Researcher: The target is the basic phospholipase A2 Ph-TX1, and the binder is a helical miniprotein of 68 residues.

Target sequence: DLWEFGKMILKETGKNPFPYYGAYGCYCGWGGRGKPKDKTDDRCCFVHDCCRYKKLTGCPKTNDRYSYSWKDLTIVCGEDDPCKELCECDKAAAVCFRENLGTYNKKYRYHLRSLCKKADKPC

Starting binder: SDEEDLKEAKDFLTVIQIYAQQGNFRLVRQAVPFVKNLLKEAEAEGKRGSDRYKALYAVYKEGKRILQ

A model of the two together, with the target as the first chain:
């Protein structure tokens, strides 16, 4: 669920996920199209989109909330949670955002979708 | 810094308005409880009078208005 994901991002990066990642580049915020703009857009958001798309079984679309905890500053997804795989996608993206803050560029915030030209982007 | 925190709160308002313009009310619906939680944290720290708090409150009010 995006509530849990937003909280993960906030704790991992110290940044408010909505202005920071909610409309960033071509893939952050919405399922996207076109050529990713940078490592945050490509390695984190495009991969996250693909990861969540693949996690269709066991986790109902109408209630994709999951349980997780913090152990030694590490996200630990609930082992018996039916949405554990979605939790792992969100965890990977939050960690990825932190790891790529060094190349994050504010010019890609609020990126217009019209600037995301059609490209081959198979997962 | 206080300047960065205030700018981030003002940027949050911009994002909510972008979501509404795009018809993405699902994202607005998810943003409202998130900003409410930020407001509660600021209240617990005694920061109701801060410019950041006022900016976040504007985000909350706008999100609720959009979702009426």
């Amino acid at each position: 669920d995006l509530w849990e994901f937003g909280k993960m991002i906030l704790k991992e990066t110290g940044k408010n996920p909505f202005p920071y990642y909610g409309a960033y580049g071509c893939y952050c915020g919405w399922g996207g199209r076109g050529k990713p703009k940078d490592k945050t857009d490509d390695r984190c958001c495009f991969v996250h989109d693909c990861c969540r798309y693949k996690k269709l079984t066991g986790c109902p679309k109408t209630n994709d909330r999951y349980s997780y905890s913090w152990k030694d500053l590490t996200i630990v997804c609930g082992e018996d949670d039916p949405c554990k795989e979605l939790c792992e996608c969100d965890k990977a993206a939050a960690v990825c955002f932190r790891e790529n803050l060094g190349t994050y560029n504010k010019k890609y915030r609020y990126h217009l979708r019209s600037l995301c030209k059609k490209a081959d982007k198979p997962c | 810094s206080d300047e960065e925190d205030l700018k981030e709160a003002k940027d949050f308002l911009t994002v909510i308005q972008i979501y509404a313009q795009q018809g993405n009310f699902r994202l607005v619906r998810q943003a409202v409880p998130f900003v409410k939680n930020l407001l509660k944290e600021a209240e617990a720290e005694g920061k109701r009078g801060s410019d950041r708090y006022k900016a976040l409150y504007a985000v909350y009010k706008e999100g609720k208005r959009i979702l009426q």

Where do they meet?

Modeller: At a site rich in aromatic side chains. The target's helices supply L2, W3, G6, K7, P17, F18 and P19, and its loops add N16, G22, A23, W30 and Y110. All structures and binding effects here are computed predictions, presumably sensible guesses but not measurements.

Researcher: The first mutant is Y19E+F34N. Binder Y19 touches target F18 and hydrogen-bonds to the G22 backbone, while binder F34 lies against target W3, G6, K7, P17 and F18. What happens?

Modeller: The model finds it less likely to bind and cannot place it reliably. Trading two rings for polar groups probably removes needed nonpolar contact, though neither change is isolated. The start remains the working design.

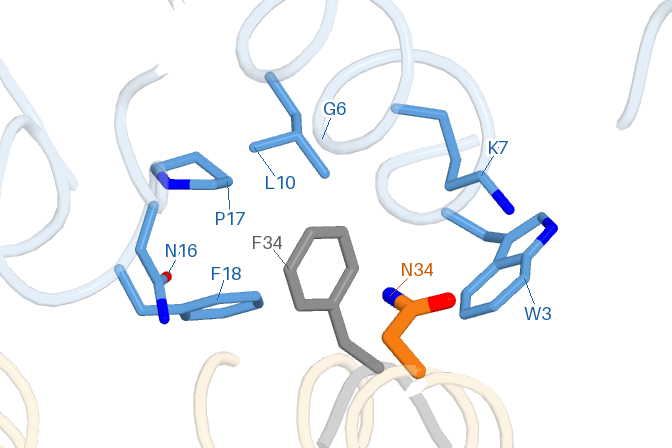
F34N laid onto the earlier pose, with the old side chain gray, the new one orange and target residues, including W3, G6 and F18, blue. Throughout, dashed lines are the polar contacts of just the one model drawn; the description keeps to bonds found in a majority of the models.

Researcher: What about F12Y, in the binder's first helix? The phenylalanine rests on target N16, F18 and P19.

Modeller: It is predicted to be about as likely to bind, so F12 stays. The tyrosine keeps N16 and F18 as the pose shifts. Binder L38 and E41 reach target W3, while binder E8 loses target N16 and binder Y19 loses target F18. The gains and losses may cancel.

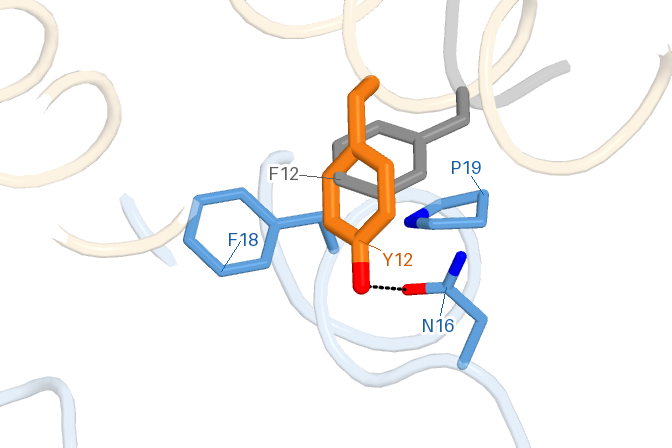
F12Y beside target N16, F18 and P19.

Researcher: V15A shortens a side chain on the same helix that touches target F18 and Y110.

Modeller: By the model, this mutant is far more likely to bind, and it becomes the working design. The binder shifts, setting A15 against target P19 and Y110. Binder Y19 and Q22 gain hydrogen bonds to the target backbone at F18 and Y110 respectively, although binder E8 loses target N16. The smaller side chain probably lets the helix settle where those bonds can form.

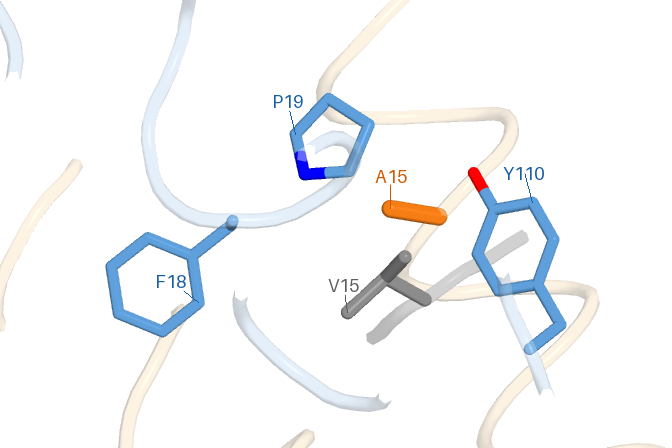
V15A with target F18, P19 and Y110.

Researcher: And D11A+F34I? Binder D11 only grazes target N16 and P19, and F34, on the second helix, now meets target W3, G6 and F18.

Modeller: Binding becomes far less likely in the prediction, with no dependable placement. The lost carboxylate, the lost ring or both could be responsible.

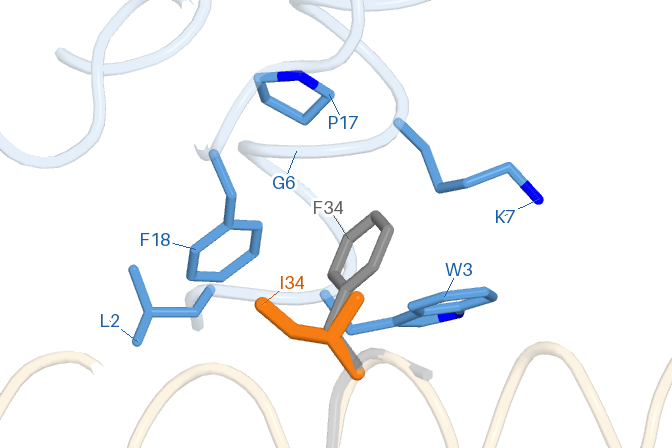
F34I laid onto the earlier pose, near target W3, G6 and F18.

Researcher: F12Y+F34V alters two binder rings, the first touching target N16 and F18, the second target W3, G6 and F18.

Modeller: That pair is far less likely to bind, by the model. Y12 keeps its neighbours and adds a hydrogen bond to target N16, but V34 hardly reaches target W3. Since F12Y was neutral earlier, I suspect the short valine, although the background has changed.

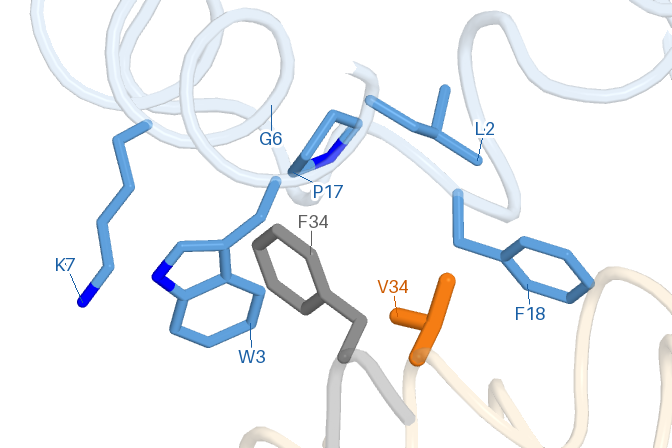
F34V facing target W3, G6 and F18.

Researcher: How does A31K fare? This second-helix alanine sits against target F18.

Modeller: The model rates it far less likely to bind. The lysine still touches F18, while binder L27 moves from target G22 and A23 to W30. A long, charged side chain may fit poorly against a ring where a methyl group sufficed.

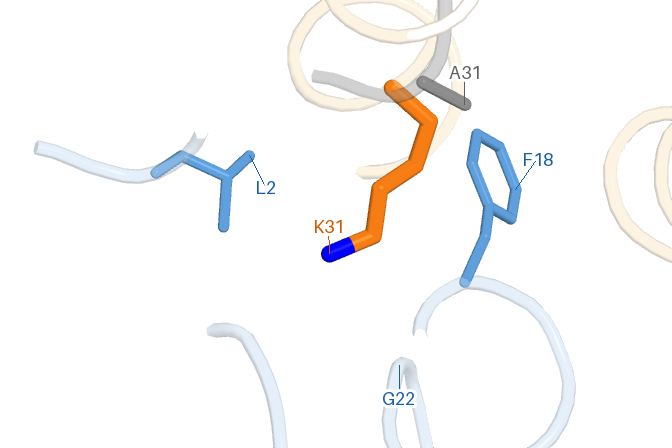
A31K among target L2, F18 and G22.

Researcher: Take D11M+F34L. Again, binder D11 brushes target N16 and P19, and binder F34 covers target W3, G6 and F18.

Modeller: It comes out far less likely to bind, and the model settles on no clear arrangement. Both new residues are hydrophobic, which suggests that greasiness alone is not enough for at least one of these positions.

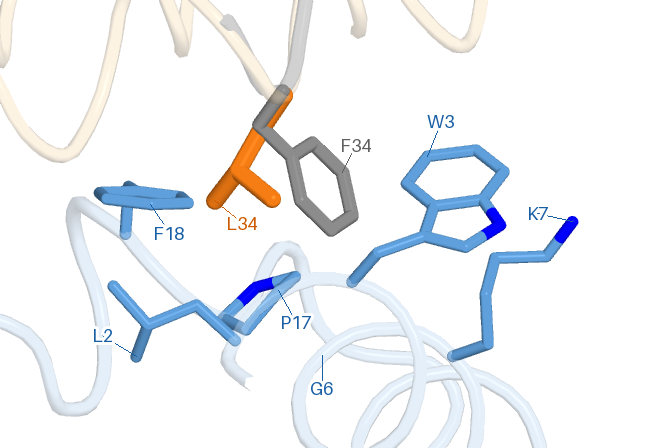
F34L laid onto the earlier pose, beside target W3, G6 and F18.

Researcher: What of F12N+R26P? Binder F12 contacts target N16 and F18. R26, early in the second helix, lies on target W30 and hydrogen-bonds to the target's G29 backbone.

Modeller: This mutant is more likely to bind, by the model, and both changes join V15A in the working design. N12 only skims the target and P26 has no lasting contact, but binder D11 gains target P19 and binder F34 gains target P17. Proline may steady the start of its helix, though the contacts don't say which change helps.

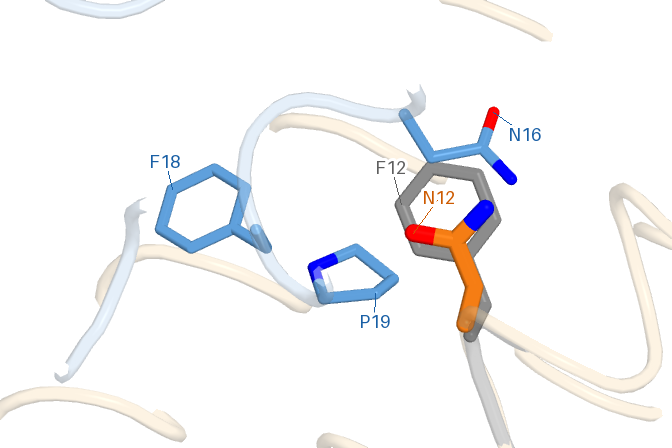
F12N near target N16, F18 and P19.

Researcher: A15L enlarges the binder alanine that sits against target P19 and Y110.

Modeller: The prediction is that it is far less likely to bind, and no trustworthy pose emerges. Alanine also outdid valine, so this spot probably has room for very little side chain.

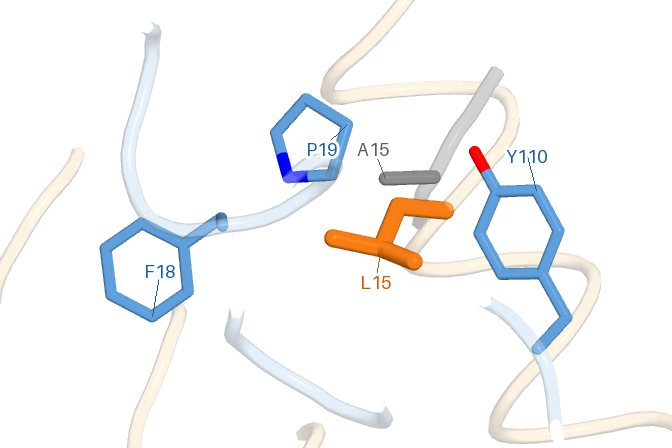
A15L with target F18, P19 and Y110.

Researcher: And Y19T? The binder's tyrosine hydrogen-bonds to the backbone of target F18 and leans on target Y110.

Modeller: Far less likely to bind, says the model, which leaves the binder's position uncertain. Threonine has a hydroxyl too, but presumably cannot reach the same backbone or replace the ring's broad surface.

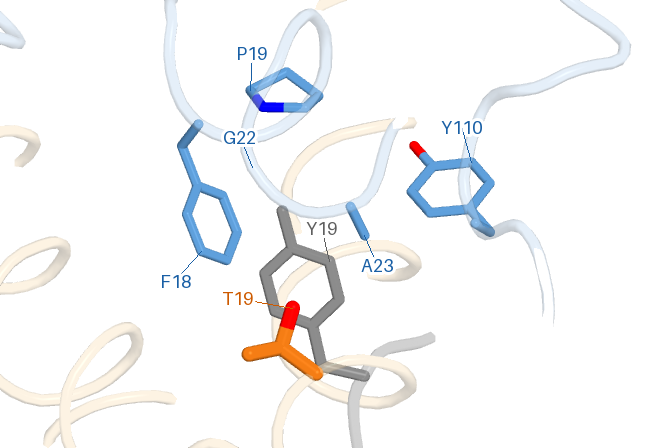
Y19T near target F18, G22, A23 and Y110.

Researcher: I18L swaps one isomer for another in the first helix, where the isoleucine touches target Y110.

Modeller: The model makes this mutant far less likely to bind and offers no reliable complex. The position of the branch may matter against Y110, but there are no contacts to explain so large an effect.

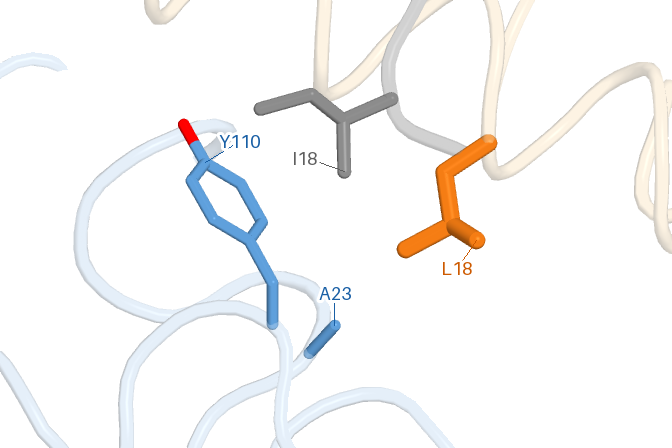
I18L beside target A23 and Y110.

Researcher: N37E adds a charge to the second helix, where the asparagine rests against target W3.

Modeller: Binding is predicted to be far less likely. E37 still touches W3, binder N12 gains a hydrogen bond to target N16, and binder Q22 loses target L112. That explains little, though a carboxylate may be costly to shield from water beside the tryptophan ring.

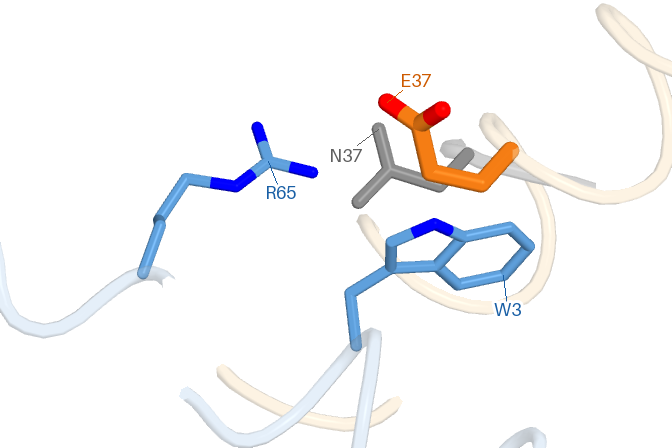
N37E with target W3 and R65.

Researcher: Consider A15L+E41W. Binder A15 meets target P19 and Y110, and binder E41 forms a salt bridge with target K7.

Modeller: Together they leave the binder far less likely to bind, by the model, and without a convincing placement. A15L did that alone, so this says little about the tryptophan except that it brings no rescue.

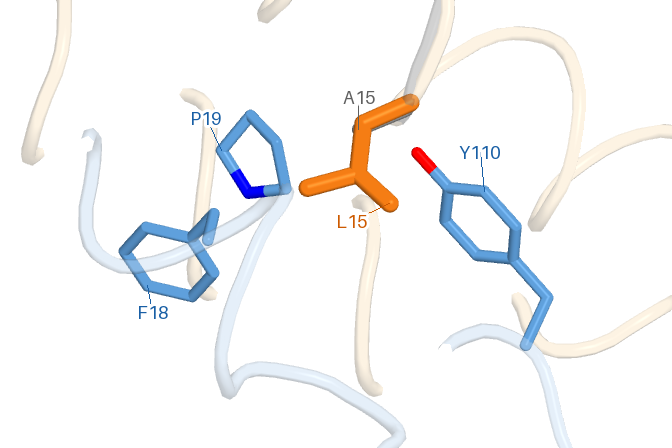
A15L laid onto the earlier pose, by target F18, P19 and Y110.

Researcher: Then what does E41Y do alone, replacing that second-helix partner of target K7?

Modeller: It is far less likely to bind in the model. The tyrosine finds no stable partner, and binder Q30 loses target F18, although binder Y19 gains contact with target F18 and A23. Losing the charge pair is the likeliest cause.

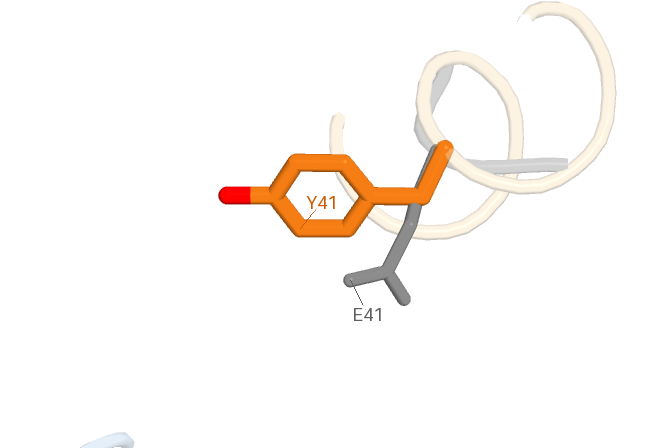
E41Y, with the old binder laid onto the new pose.

Researcher: And F34I by itself? In the working design, that ring touches target W3, G6, P17 and F18.

Modeller: The model judges it less likely to bind. Isoleucine contacts target L2 and W3 but gives up G6, P17 and F18. A flat ring seems to span this patch better than a short, branched chain.

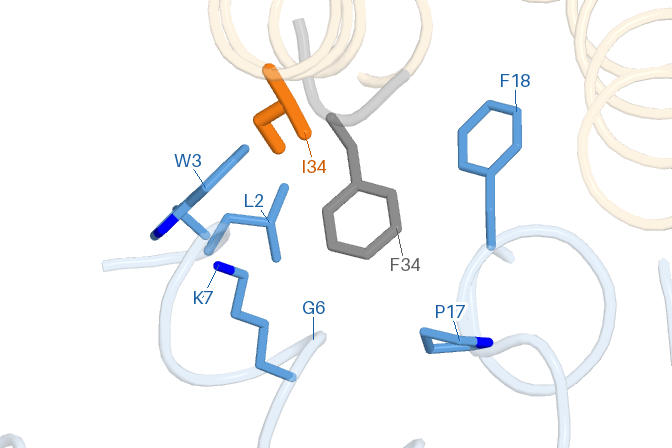
F34I among target L2, W3, G6, P17 and F18.

Researcher: D11A by itself trims the first-helix aspartate that now lies against target P19.

Modeller: That mutant is far less likely to bind, by the model, and its pose is unresolved. Alanine may lack the reach or polarity needed near target N16 and P19. D11 stays in the working design.

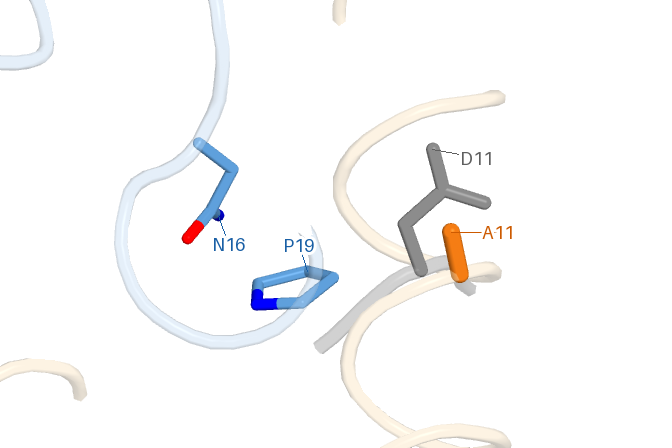
D11A next to target N16 and P19.

Researcher: What about N12Y? The binder's asparagine makes only glancing contact with target N16, F18 and P19.

Modeller: The model finds it more likely to bind, so the working design takes Y12. The ring lies against all three residues, and binder D11 gains a hydrogen bond to target N16. Tyrosine probably covers surface that asparagine left open. It was level with phenylalanine earlier, so the ring may matter more than the hydroxyl.

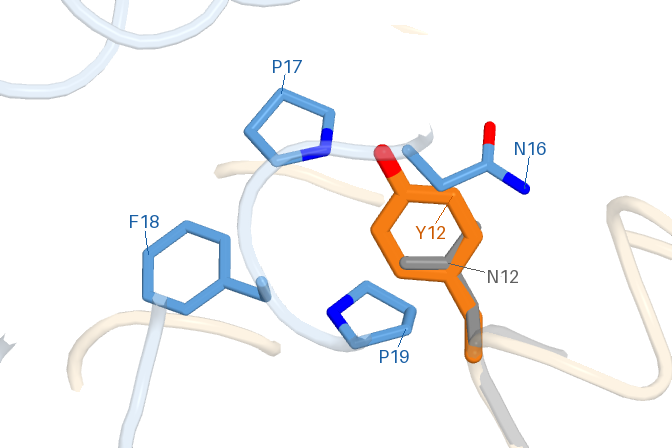
N12Y with target N16, P17, F18 and P19.

Researcher: F34W enlarges the binder ring that meets target W3, G6, P17 and F18.

Modeller: By the model, it is less likely to bind. Tryptophan keeps those contacts and adds target K7, but binder D11 loses its hydrogen bond to target N16. The extra bulk may disturb how the binder sits, so F34 stays.

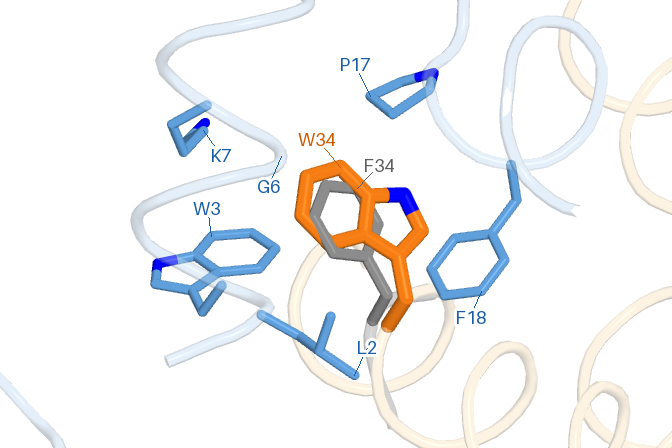
F34W beside target W3, G6, K7, P17 and F18.

Researcher: And D11E+D51V? Binder D11 hydrogen-bonds to target N16 and touches P19, while D51, in the third helix, has no consistent contact with the target.

Modeller: This pair is predicted to be more likely to bind, and both changes are kept. E11 holds the same contacts, and V51 stays off the interface. Glutamate's extra reach might ease the hydrogen bond, but the contacts don't explain the gain, and neither change is isolated.

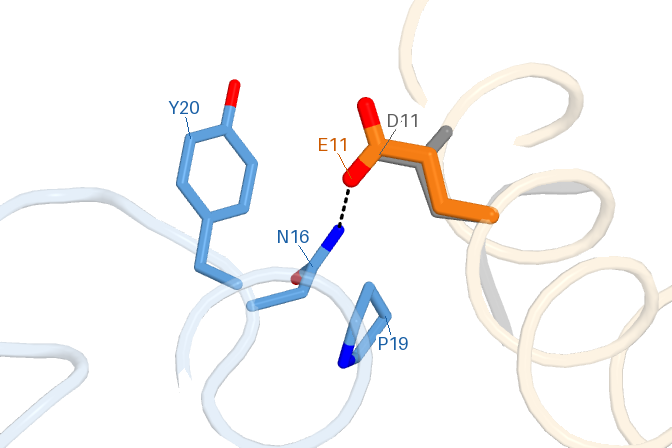
D11E near target N16, P19 and Y20.

Researcher: Which design is best overall?

Modeller: The one carrying D11E+F12Y+V15A+R26P+D51V relative to the start. By the model it is far more likely to bind than the starting binder, and its interface is predicted with confidence.

Final binder: SDEEDLKEAKEYLTAIQIYAQQGNFPLVRQAVPFVKNLLKEAEAEGKRGSVRYKALYAVYKEGKRILQ

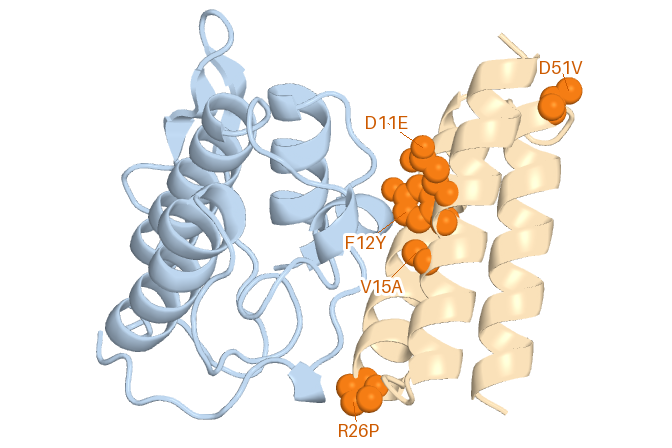
The final complex, with the target pale blue, the binder pale orange and side chains that differ from the start as orange spheres.

Researcher: So what does this target want from a binder?

Modeller: The predictions favor two helices fitted around target F18. On the binder's first helix, they favor a small alanine at 15 against target P19 and Y110, isoleucine at 18 against Y110, and tyrosine at 19 reaching the target backbone, which binder Q22 also hydrogen-bonds to. An acidic residue at 11 and an aromatic ring at 12 suit target N16 and P19.

On the second helix, they favor alanine at 31 against target F18, phenylalanine at 34 across target W3, G6, P17 and F18, neutral asparagine at 37 beside W3, and glutamate at 41 paired with target K7.

In the binder, they argue against bulk at 15, lysine at 31, glutamate at 37, trimming 11 or 19, and giving up the salt bridge at 41. Even similar side chains, such as leucine at 18 or tryptophan at 34, make predicted binding less likely, so shape appears to count as much as hydrophobicity.